# Reading an interface: a minibinder and a PAS fold protein

Our target is a bacterial PAS fold-containing protein.

Target sequence: MSNDSIVRYRIDAEDNISFVDEGWFRFAEENDGTELMRPELLGQSLWDSITDPETCQIYQKIVSRVRQGKLARFNLRCDGPENRRWLEMKISAAPDGSVEFESRTIRVEDREPMALLSRKVPRSTDLLRICAWCNRMDVGFGFNDWIEVEDATQRLQLFELERLPQLTHGICEDCLESMTDTMDEMDA

Starting minibinder sequence: SEIEEFYERILKKLRKEEDRKAAKEIYELAKKGDFEAAKKYKEEYVERTGAAQLFFRFMADKFIELN

This is the structural model for those sequences.
Amino acid sequence: MSNDSIVRYRIDAEDNISFVDEGWFRFAEENDGTELMRPELLGQSLWDSITDPETCQIYQKIVSRVRQGKLARFNLRCDGPENRRWLEMKISAAPDGSVEFESRTIRVEDREPMALLSRKVPRSTDLLRICAWCNRMDVGFGFNDWIEVEDATQRLQLFELERLPQLTHGICEDCLESMTDTMDEMDA
Amino acid sequence: SEIEEFYERILKKLRKEEDRKAAKEIYELAKKGDFEAAKKYKEEYVERTGAAQLFFRFMADKFIELN
């Protein structure tokens, strides 16, 4: 559903999730996220859903800025097992302190299935970081070498493993710089 | 040197003393040019302990590459 996929959700003034739209449920279903369709999600803190501290801090800084009347706009990747997906995120606040997140899918490219990205595939206790913004994989293990999932699979010879590593979120140096630039532009 | 700086950074990333000792052994073997021994030591250590296989592979390969 590449052309019209818009997902909107909101947090209230206390940062608790207060609204998700029909697109939210469609997106969750298409990405094996059926747990995200539960009614209990409403009322939970958005920050409890973001396990990476650096990512959480960046979003908190953005939310603070939009509550001052600024607008945030940036692109990110949100790949599925069978496709590359480019999203545009827009974040804005209402006068009551609520904040709306609107993501729009701007491009989808089909590709051969990547088991590394499937939530249904069994995992080992080994860890591999994925950038929450560009979805490149940390094959440098903290030494600044992040590459696309297809290349990482070959570089790390993941087909030879009995079980694939668990993916954990991080932020690559390029995306940290890009998001810092985004916040600086908001402040101008 | 580049390999010594890399080695020091590796030690800071490892929390377990056993892992740091294994990293030192692999590093010393690679410095001597005993590359097959370094790879074998790494493989045996990971198999015996269940240590993070991908990180140890990355580390051992880098120690060898920088020598």
């Amino acid at each position: 559903m590449s052309n019209d996929s818009i997902v909107r959700y909101r947090i209230d003034a206390e940062d608790n999730i207060s609204f998700v739209d029909e697109g939210w449920f469609r997106f969750a279903e298409e990405n094996d996220g059926t747990e995200l369709m539960r009614p209990e999600l409403l009322g939970q803190s958005l920050w409890d859903s973001i396990t990476d501290p650096e990512t959480c801090q960046i979003y908190q800084k953005i939310v603070s800025r939009v509550r001052q009347g600024k607008l945030a706009r940036f692109n990110l990747r949100c790949d599925g097992p069978e496709n590359r997906r480019w999203l545009e995120m827009k974040i804005s606040a209402a006068p009551d302190g609520s904040v709306e997140f609107e993501s729009r899918t701007i491009r989808v490219e089909d590709r051969e299935p990547m088991a590394l990205l499937s939530r249904k595939v069994p995992r080992s206790t080994d860890l591999l970081r994925i950038c929450a913004w560009c979805n490149r994989m940390d094959v440098g293990f903290g030494f600044n070498d992040w590459i696309e999932v297809e290349d990482a699979t070959q570089r790390l010879q993941l087909f030879e493993l009995e079980r694939l590593p668990q993916l954990t979120h991080g932020i690559c140096e390029d995306c940290l710089e890009s998001m810092t630039d985004t916040m600086d532009e908001m402040d101008a | 040197s580049e390999i010594e700086e890399f080695y020091e950074r590796i030690l800071k990333k490892l929390r377990k003393e056993e892992d740091r000792k294994a990293a030192k052994e692999i590093y010393e073997l690679a410095k001597k040019g005993d590359f097959e021994a370094a790879k074998k030591y790494k493989e045996e250590y990971v198999e015996r302990t269940g240590a993070a296989q991908l990180f140890f592979r990355f580390m051992a390969d880098k120690f060898i590459e920088l020598n």

Every structure and binding effect here is inferred by computation, not observed in an experiment.

## 1. Gln53Met + Arg57Tyr

We begin with Gln53Met + Arg57Tyr in the binder's fourth helix, and the mutant scores far below its parent, the starting design. In the parent, the backbone of Gln53 hydrogen-bonds to target Asp126, and Arg57 hydrogen-bonds to the backbone of target Leu156. The model cannot place the mutant reliably, and we cannot divide the blame between the mutations. We keep the parent.

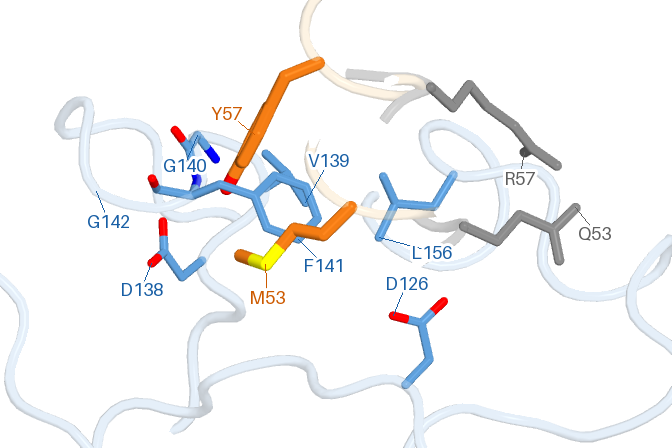
Gln53Met + Arg57Tyr is laid onto the parent's pose, with old side chains gray, new ones orange, and target residues, including Asp126, Phe141 and Leu156, blue. Only one of the repeated predictions is pictured each time, with dashes for its possible hydrogen bonds; the description keeps to bonds found in a majority of the models.

## 2. Lys12Glu + Gln53Tyr

With Lys12Glu + Gln53Tyr, predicted binding is improved, and this mutant becomes the parent. Tyr53 keeps the backbone hydrogen bond to target Asp126 and also rests against target Leu161, although binder Leu54 loses contact with target Leu158. Position 12, in the first helix, has no lasting contact before or after. An aromatic ring meeting a leucine is the likelier explanation, but remember that the mutations arrive together.

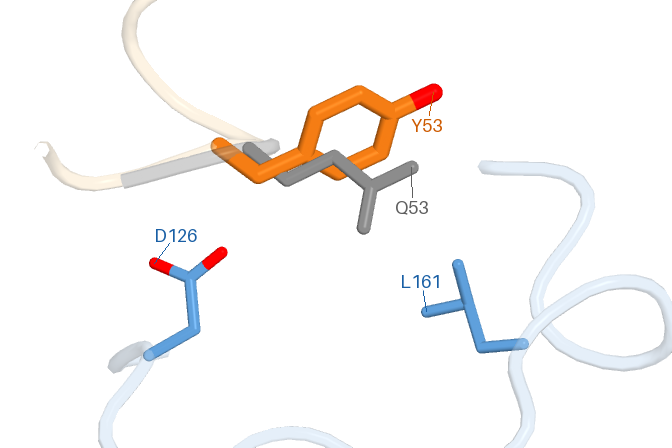
Gln53Tyr is shown with target Asp126 and Leu161.

## 3. Lys13Met + Ala52Val

Lys13Met + Ala52Val is predicted to destabilize the complex greatly. In the binder's first helix, Lys13 lies against target Gly142 and Phe143, whereas methionine retains only Phe143. At loop position 52, valine presses against target Asp126, which alanine only grazes. The binder also shifts on the target, so the cost may extend beyond either site. We keep neither mutation.

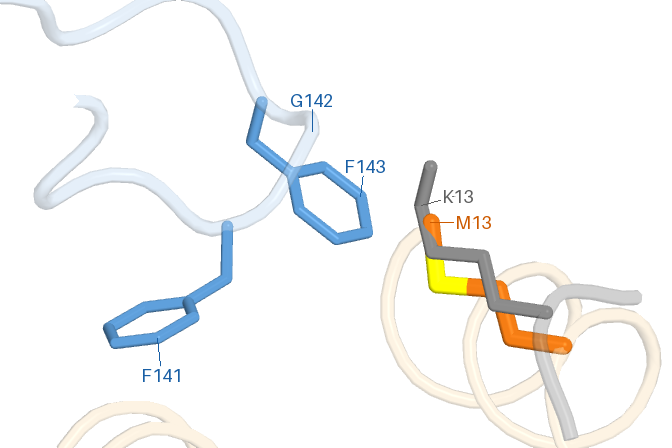
Lys13Met appears beside target Phe141, Gly142 and Phe143.

## 4. Lys42Met

The Lys42Met mutant is more likely to bind, by the model, and becomes our parent. Neither lysine nor methionine makes a persistent target contact from this site in the third helix, so the contacts do not explain the gain.

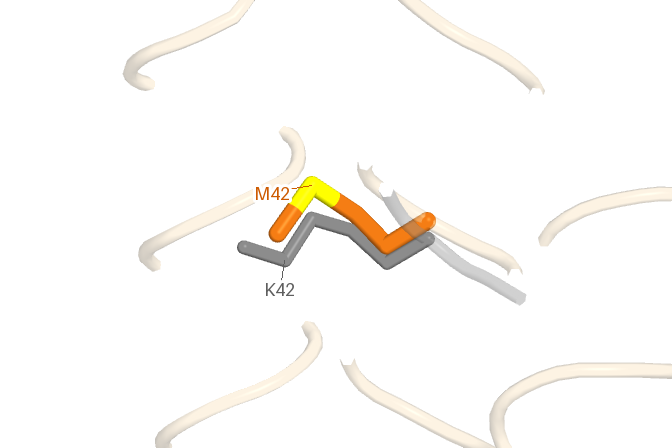
Lys42Met is shown with no target residue near enough to draw.

## 5. Phe58Asn

Next comes Phe58Asn, and predicted binding is sharply reduced. From the fourth helix, the binder's Phe58 nestles against Gly140, Phe141 and Phe143 in a target loop. Asparagine reaches only Phe141. A small polar amide is presumably a poor substitute for a broad hydrophobic ring among these aromatic neighbors. Phe58 stays.

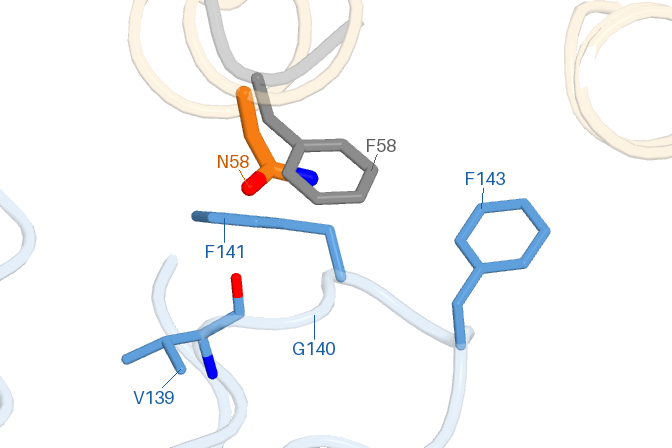
Phe58Asn is drawn with target Val139, Gly140, Phe141 and Phe143.

## 6. Arg9Tyr

Arg9Tyr, in the first helix, scores far below the parent and is dropped. Look only at position 9 and you see a gain: tyrosine keeps arginine's contact with target Phe143, touches target Gly142 and hydrogen-bonds to that glycine's backbone. But binder Ile10 and Lys13 both lose their hold on Phe143. The rigid ring may win its own contacts at its neighbors' expense.

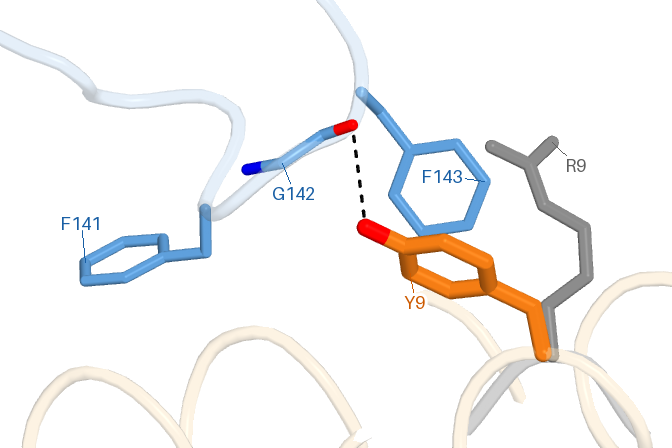
Arg9Tyr is shown with target Phe141, Gly142 and Phe143.

## 7. Asp34Glu

Asp34Glu leaves predicted binding essentially unchanged. This binder loop residue keeps its negative charge and grows by one carbon, and neither version engages the target consistently. We stay with aspartate.

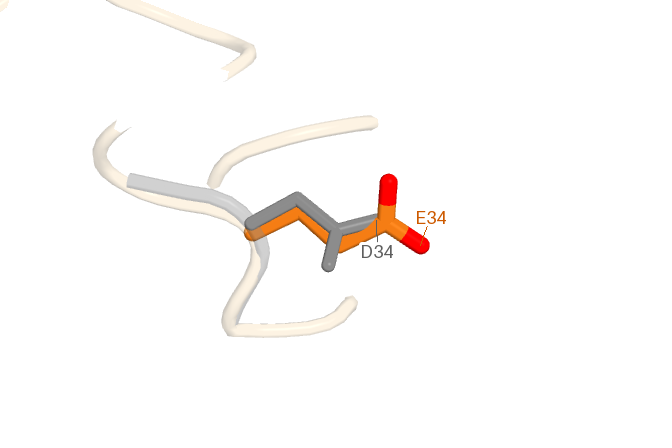
Asp34Glu appears without target residues, as none is close enough to draw.

## 8. Phe58Leu

With Phe58Leu, the design is much less likely to bind, by the model. The parent's ring meets target Gly140, Phe141 and Phe143, while the mutant has no dependable bound arrangement. Leucine is hydrophobic too, which suggests that this site also needs the size or flat face of phenylalanine. The parent stands.

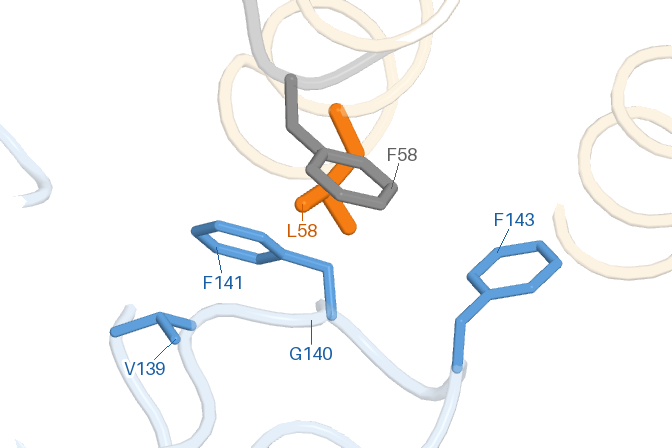
Phe58Leu is overlaid on the parent's pose beside target Val139, Gly140, Phe141 and Phe143.

## 9. Arg57Glu

Arg57Glu reverses a charge in the fourth helix and is predicted to destabilize the complex severely. The hydrogen bond to the backbone of target Leu156 disappears, glutamate finds no stable partner, and binder Tyr53 loses contact with target Leu161. Arginine can donate a hydrogen bond to a backbone carbonyl and a charged glutamate cannot, which probably explains part of the loss. We keep Arg57.

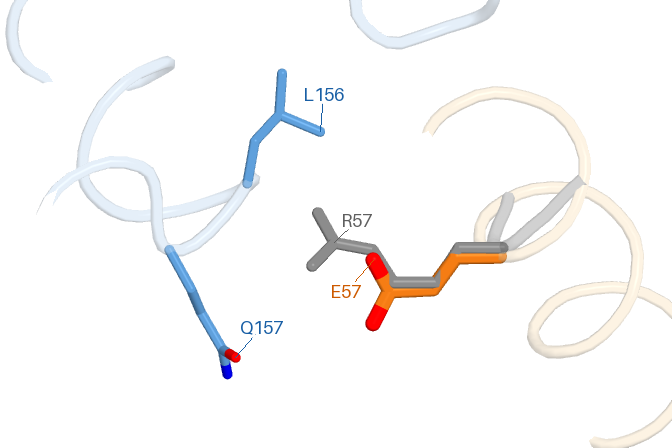
Arg57Glu is drawn with target Leu156 and Gln157.

## 10. Arg57Ala + Phe58Pro

Predicted binding is greatly reduced by Arg57Ala + Phe58Pro, so the parent remains. The pair removes both the side chain that bonds to target Leu156 and the ring that meets target Phe141 and Phe143, and no trustworthy docking emerges. Proline may also distort the fourth helix, but we cannot separate these effects.

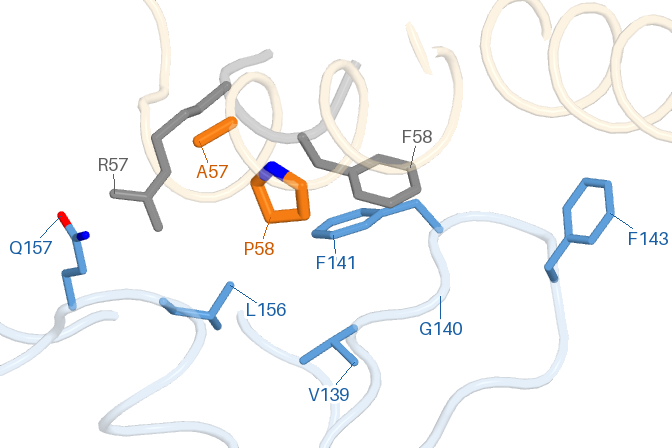
Arg57Ala + Phe58Pro is shown with target residues including Phe141, Phe143 and Leu156.

## 11. Phe58Met

Phe58Met scores far below the parent and is set aside. Where phenylalanine sits against the target loop from Gly140 to Phe143, methionine leaves the binder's placement uncertain. A flexible hydrophobic chain apparently cannot stand in for the ring either.

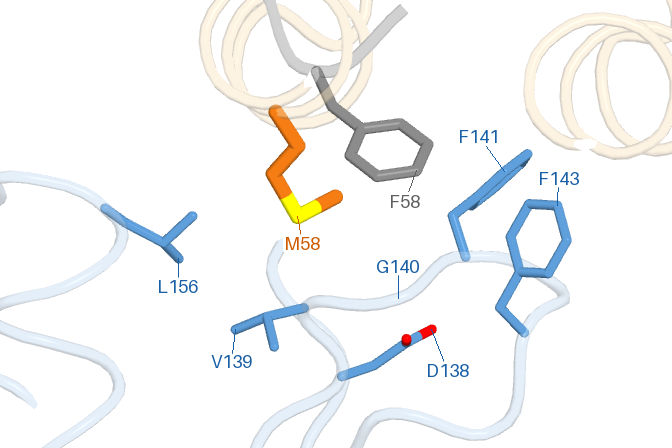
Phe58Met appears with target residues including Gly140, Phe141 and Phe143.

## 12. Ile10Arg + Phe58Glu

The model finds Ile10Arg + Phe58Glu far less likely to bind, and we take neither mutation. In the parent, Ile10 and Phe58 converge on target Phe143 from different helices. The mutant puts charges at both hydrophobic sites and yields no convincing complex. Since mutating Phe58 alone is already so costly, we learn little about Ile10.

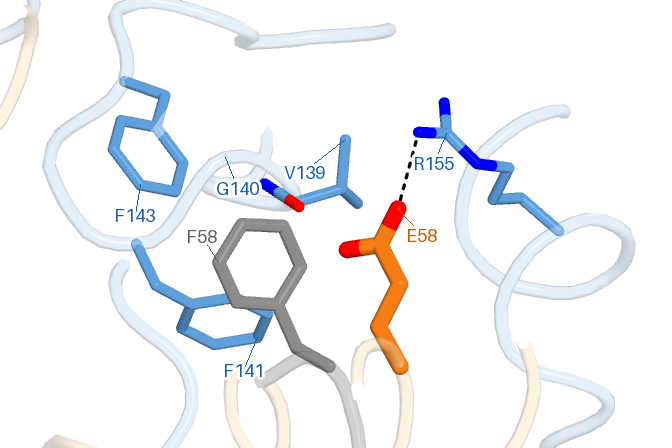
Phe58Glu is drawn with target residues including Phe141, Phe143 and Arg155.

## 13. Tyr53Trp

With Tyr53Trp, predicted binding is strongly reduced. The backbone hydrogen bond to target Asp126 survives, but the contact with target Leu161 is lost. The original glutamine lacks that contact too, so there may be an added cost in accommodating tryptophan's larger double ring. Tyrosine stays.

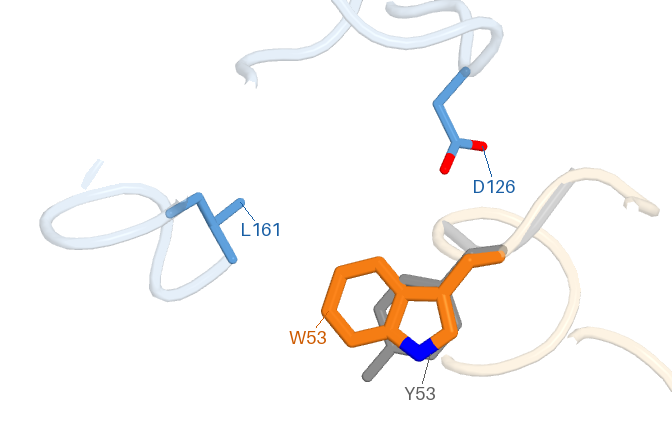
Tyr53Trp is shown beside target Asp126 and Leu161.

## 14. Leu54Ala + Phe58Arg

Leu54Ala + Phe58Arg is predicted to destabilize the complex heavily and is not kept. In the current parent, Leu54 makes a backbone hydrogen bond to target Asp126 and tucks against Asp126, Phe141, Leu158 and Pro165. Alanine removes most of that side chain, while arginine puts a charge in place of the Phe58 ring. The model settles on no clear binding mode, and the share due to Leu54Ala is unknown.

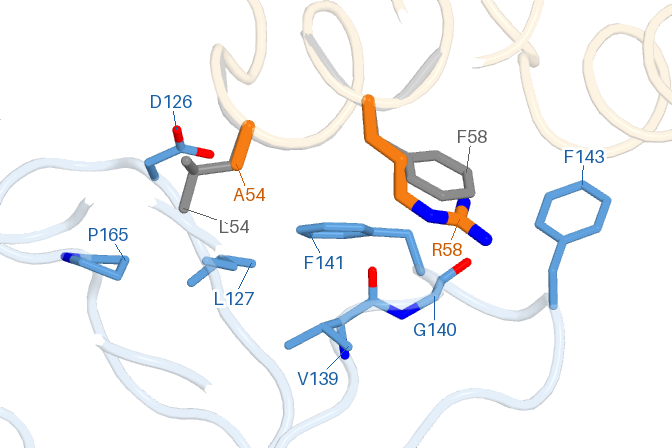
Leu54Ala + Phe58Arg is laid onto the parent's pose with target residues including Asp126, Phe141, Phe143 and Pro165.

## 15. Arg9Gln

Arg9Gln scores about level with the parent, which we retain. Glutamine leans against target Phe143, as arginine does, so the positive charge seems dispensable. Set this beside the tyrosine mutant, and a slender, flexible side chain looks like the better fit.

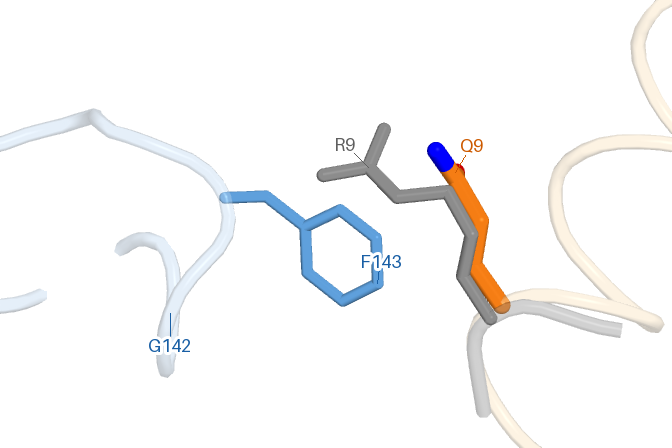
Arg9Gln appears with target Gly142 and Phe143.

## 16. Glu8Lys + Ala52Tyr

Glu8Lys + Ala52Tyr is predicted to stabilize the complex, and the mutant becomes the parent. Where Ala52 merely brushes target Asp126, tyrosine reaches from the binder's loop to lie against both Asp126 and Leu127. Position 8, in the first helix, makes no sustained contact in either form. The added packing plausibly drives the gain, though we cannot exclude a contribution from the charge reversal.

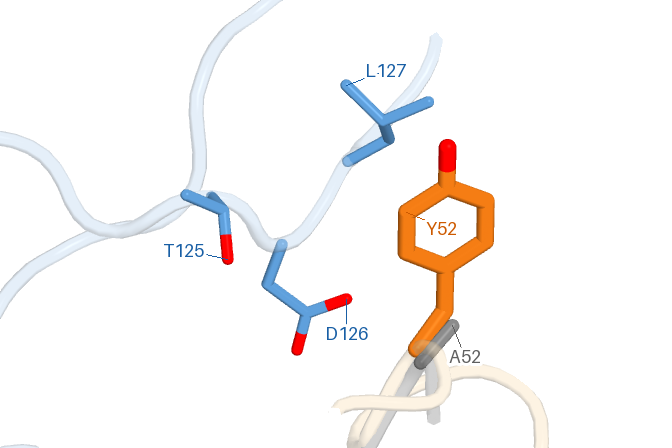
Ala52Tyr is drawn with target Thr125, Asp126 and Leu127.

## 17. Arg9Lys + Arg57Leu

For Arg9Lys + Arg57Leu, predicted binding is greatly reduced, and the parent stands. Its Arg9 touches target Phe143 and its Arg57 bonds to the backbone of target Leu156, but the mutant cannot be positioned with any certainty. Lysine is a conservative replacement, whereas leucine's side chain cannot form a hydrogen bond. We therefore suspect Arg57Leu, although it is not tested alone.

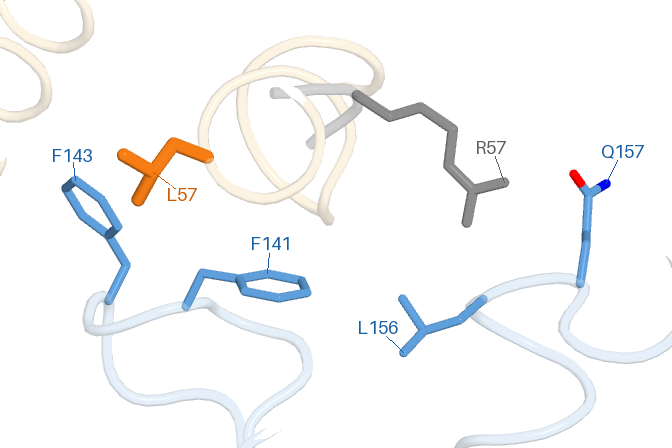
Arg57Leu is overlaid on the parent's pose with target Phe141, Phe143, Leu156 and Gln157.

## What this target wants from a binder

The best design overall is mutant 16, carrying Glu8Lys + Lys12Glu + Lys42Met + Ala52Tyr + Gln53Tyr. It scores far above the starting design, and its interface is predicted with confidence.

Final sequence: SEIEEFYKRILEKLRKEEDRKAAKEIYELAKKGDFEAAKKYMEEYVERTGAYYLFFRFMADKFIELN

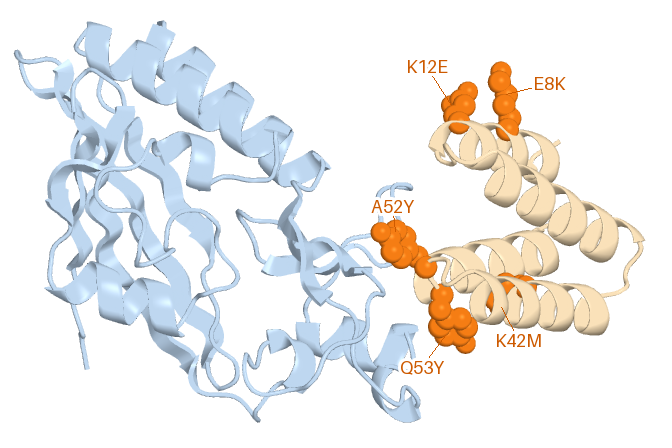
The whole final complex is shown with the target pale blue, the binder pale orange, and side chains that differ from the start as orange spheres.

So what do we take away? The predictions favor a binder that gathers around the target's Phe141 and Phe143. Binder Phe58 touches both, and no tested replacement comes close. Binder Leu54 and Phe55 add hydrophobic contact with Phe141, while Phe6, Arg9, Ile10 and Lys13 meet Phe143 from the first helix. Position 9 accepts glutamine as well as arginine, but positions 6, 10, 13, 54 and 55 are never mutated alone, so their preferences are less certain.

Around that center, the model favors backbone hydrogen bonds from binder positions 53 and 54 to target Asp126, and an arginine at 57 to reach the backbone of target Leu156. It also favors tyrosines at binder positions 52 and 53, against target Leu127 and Leu161 respectively, though each enters alongside another mutation. Met42 helps for reasons the contacts do not reveal.

The predictions argue against giving up the binder's ring at 58 or its hydrogen-bond donor at 57, and against tryptophan at 53 or tyrosine at 9. They favor a new aromatic ring where it adds contact while leaving the grip on the target's phenylalanines intact.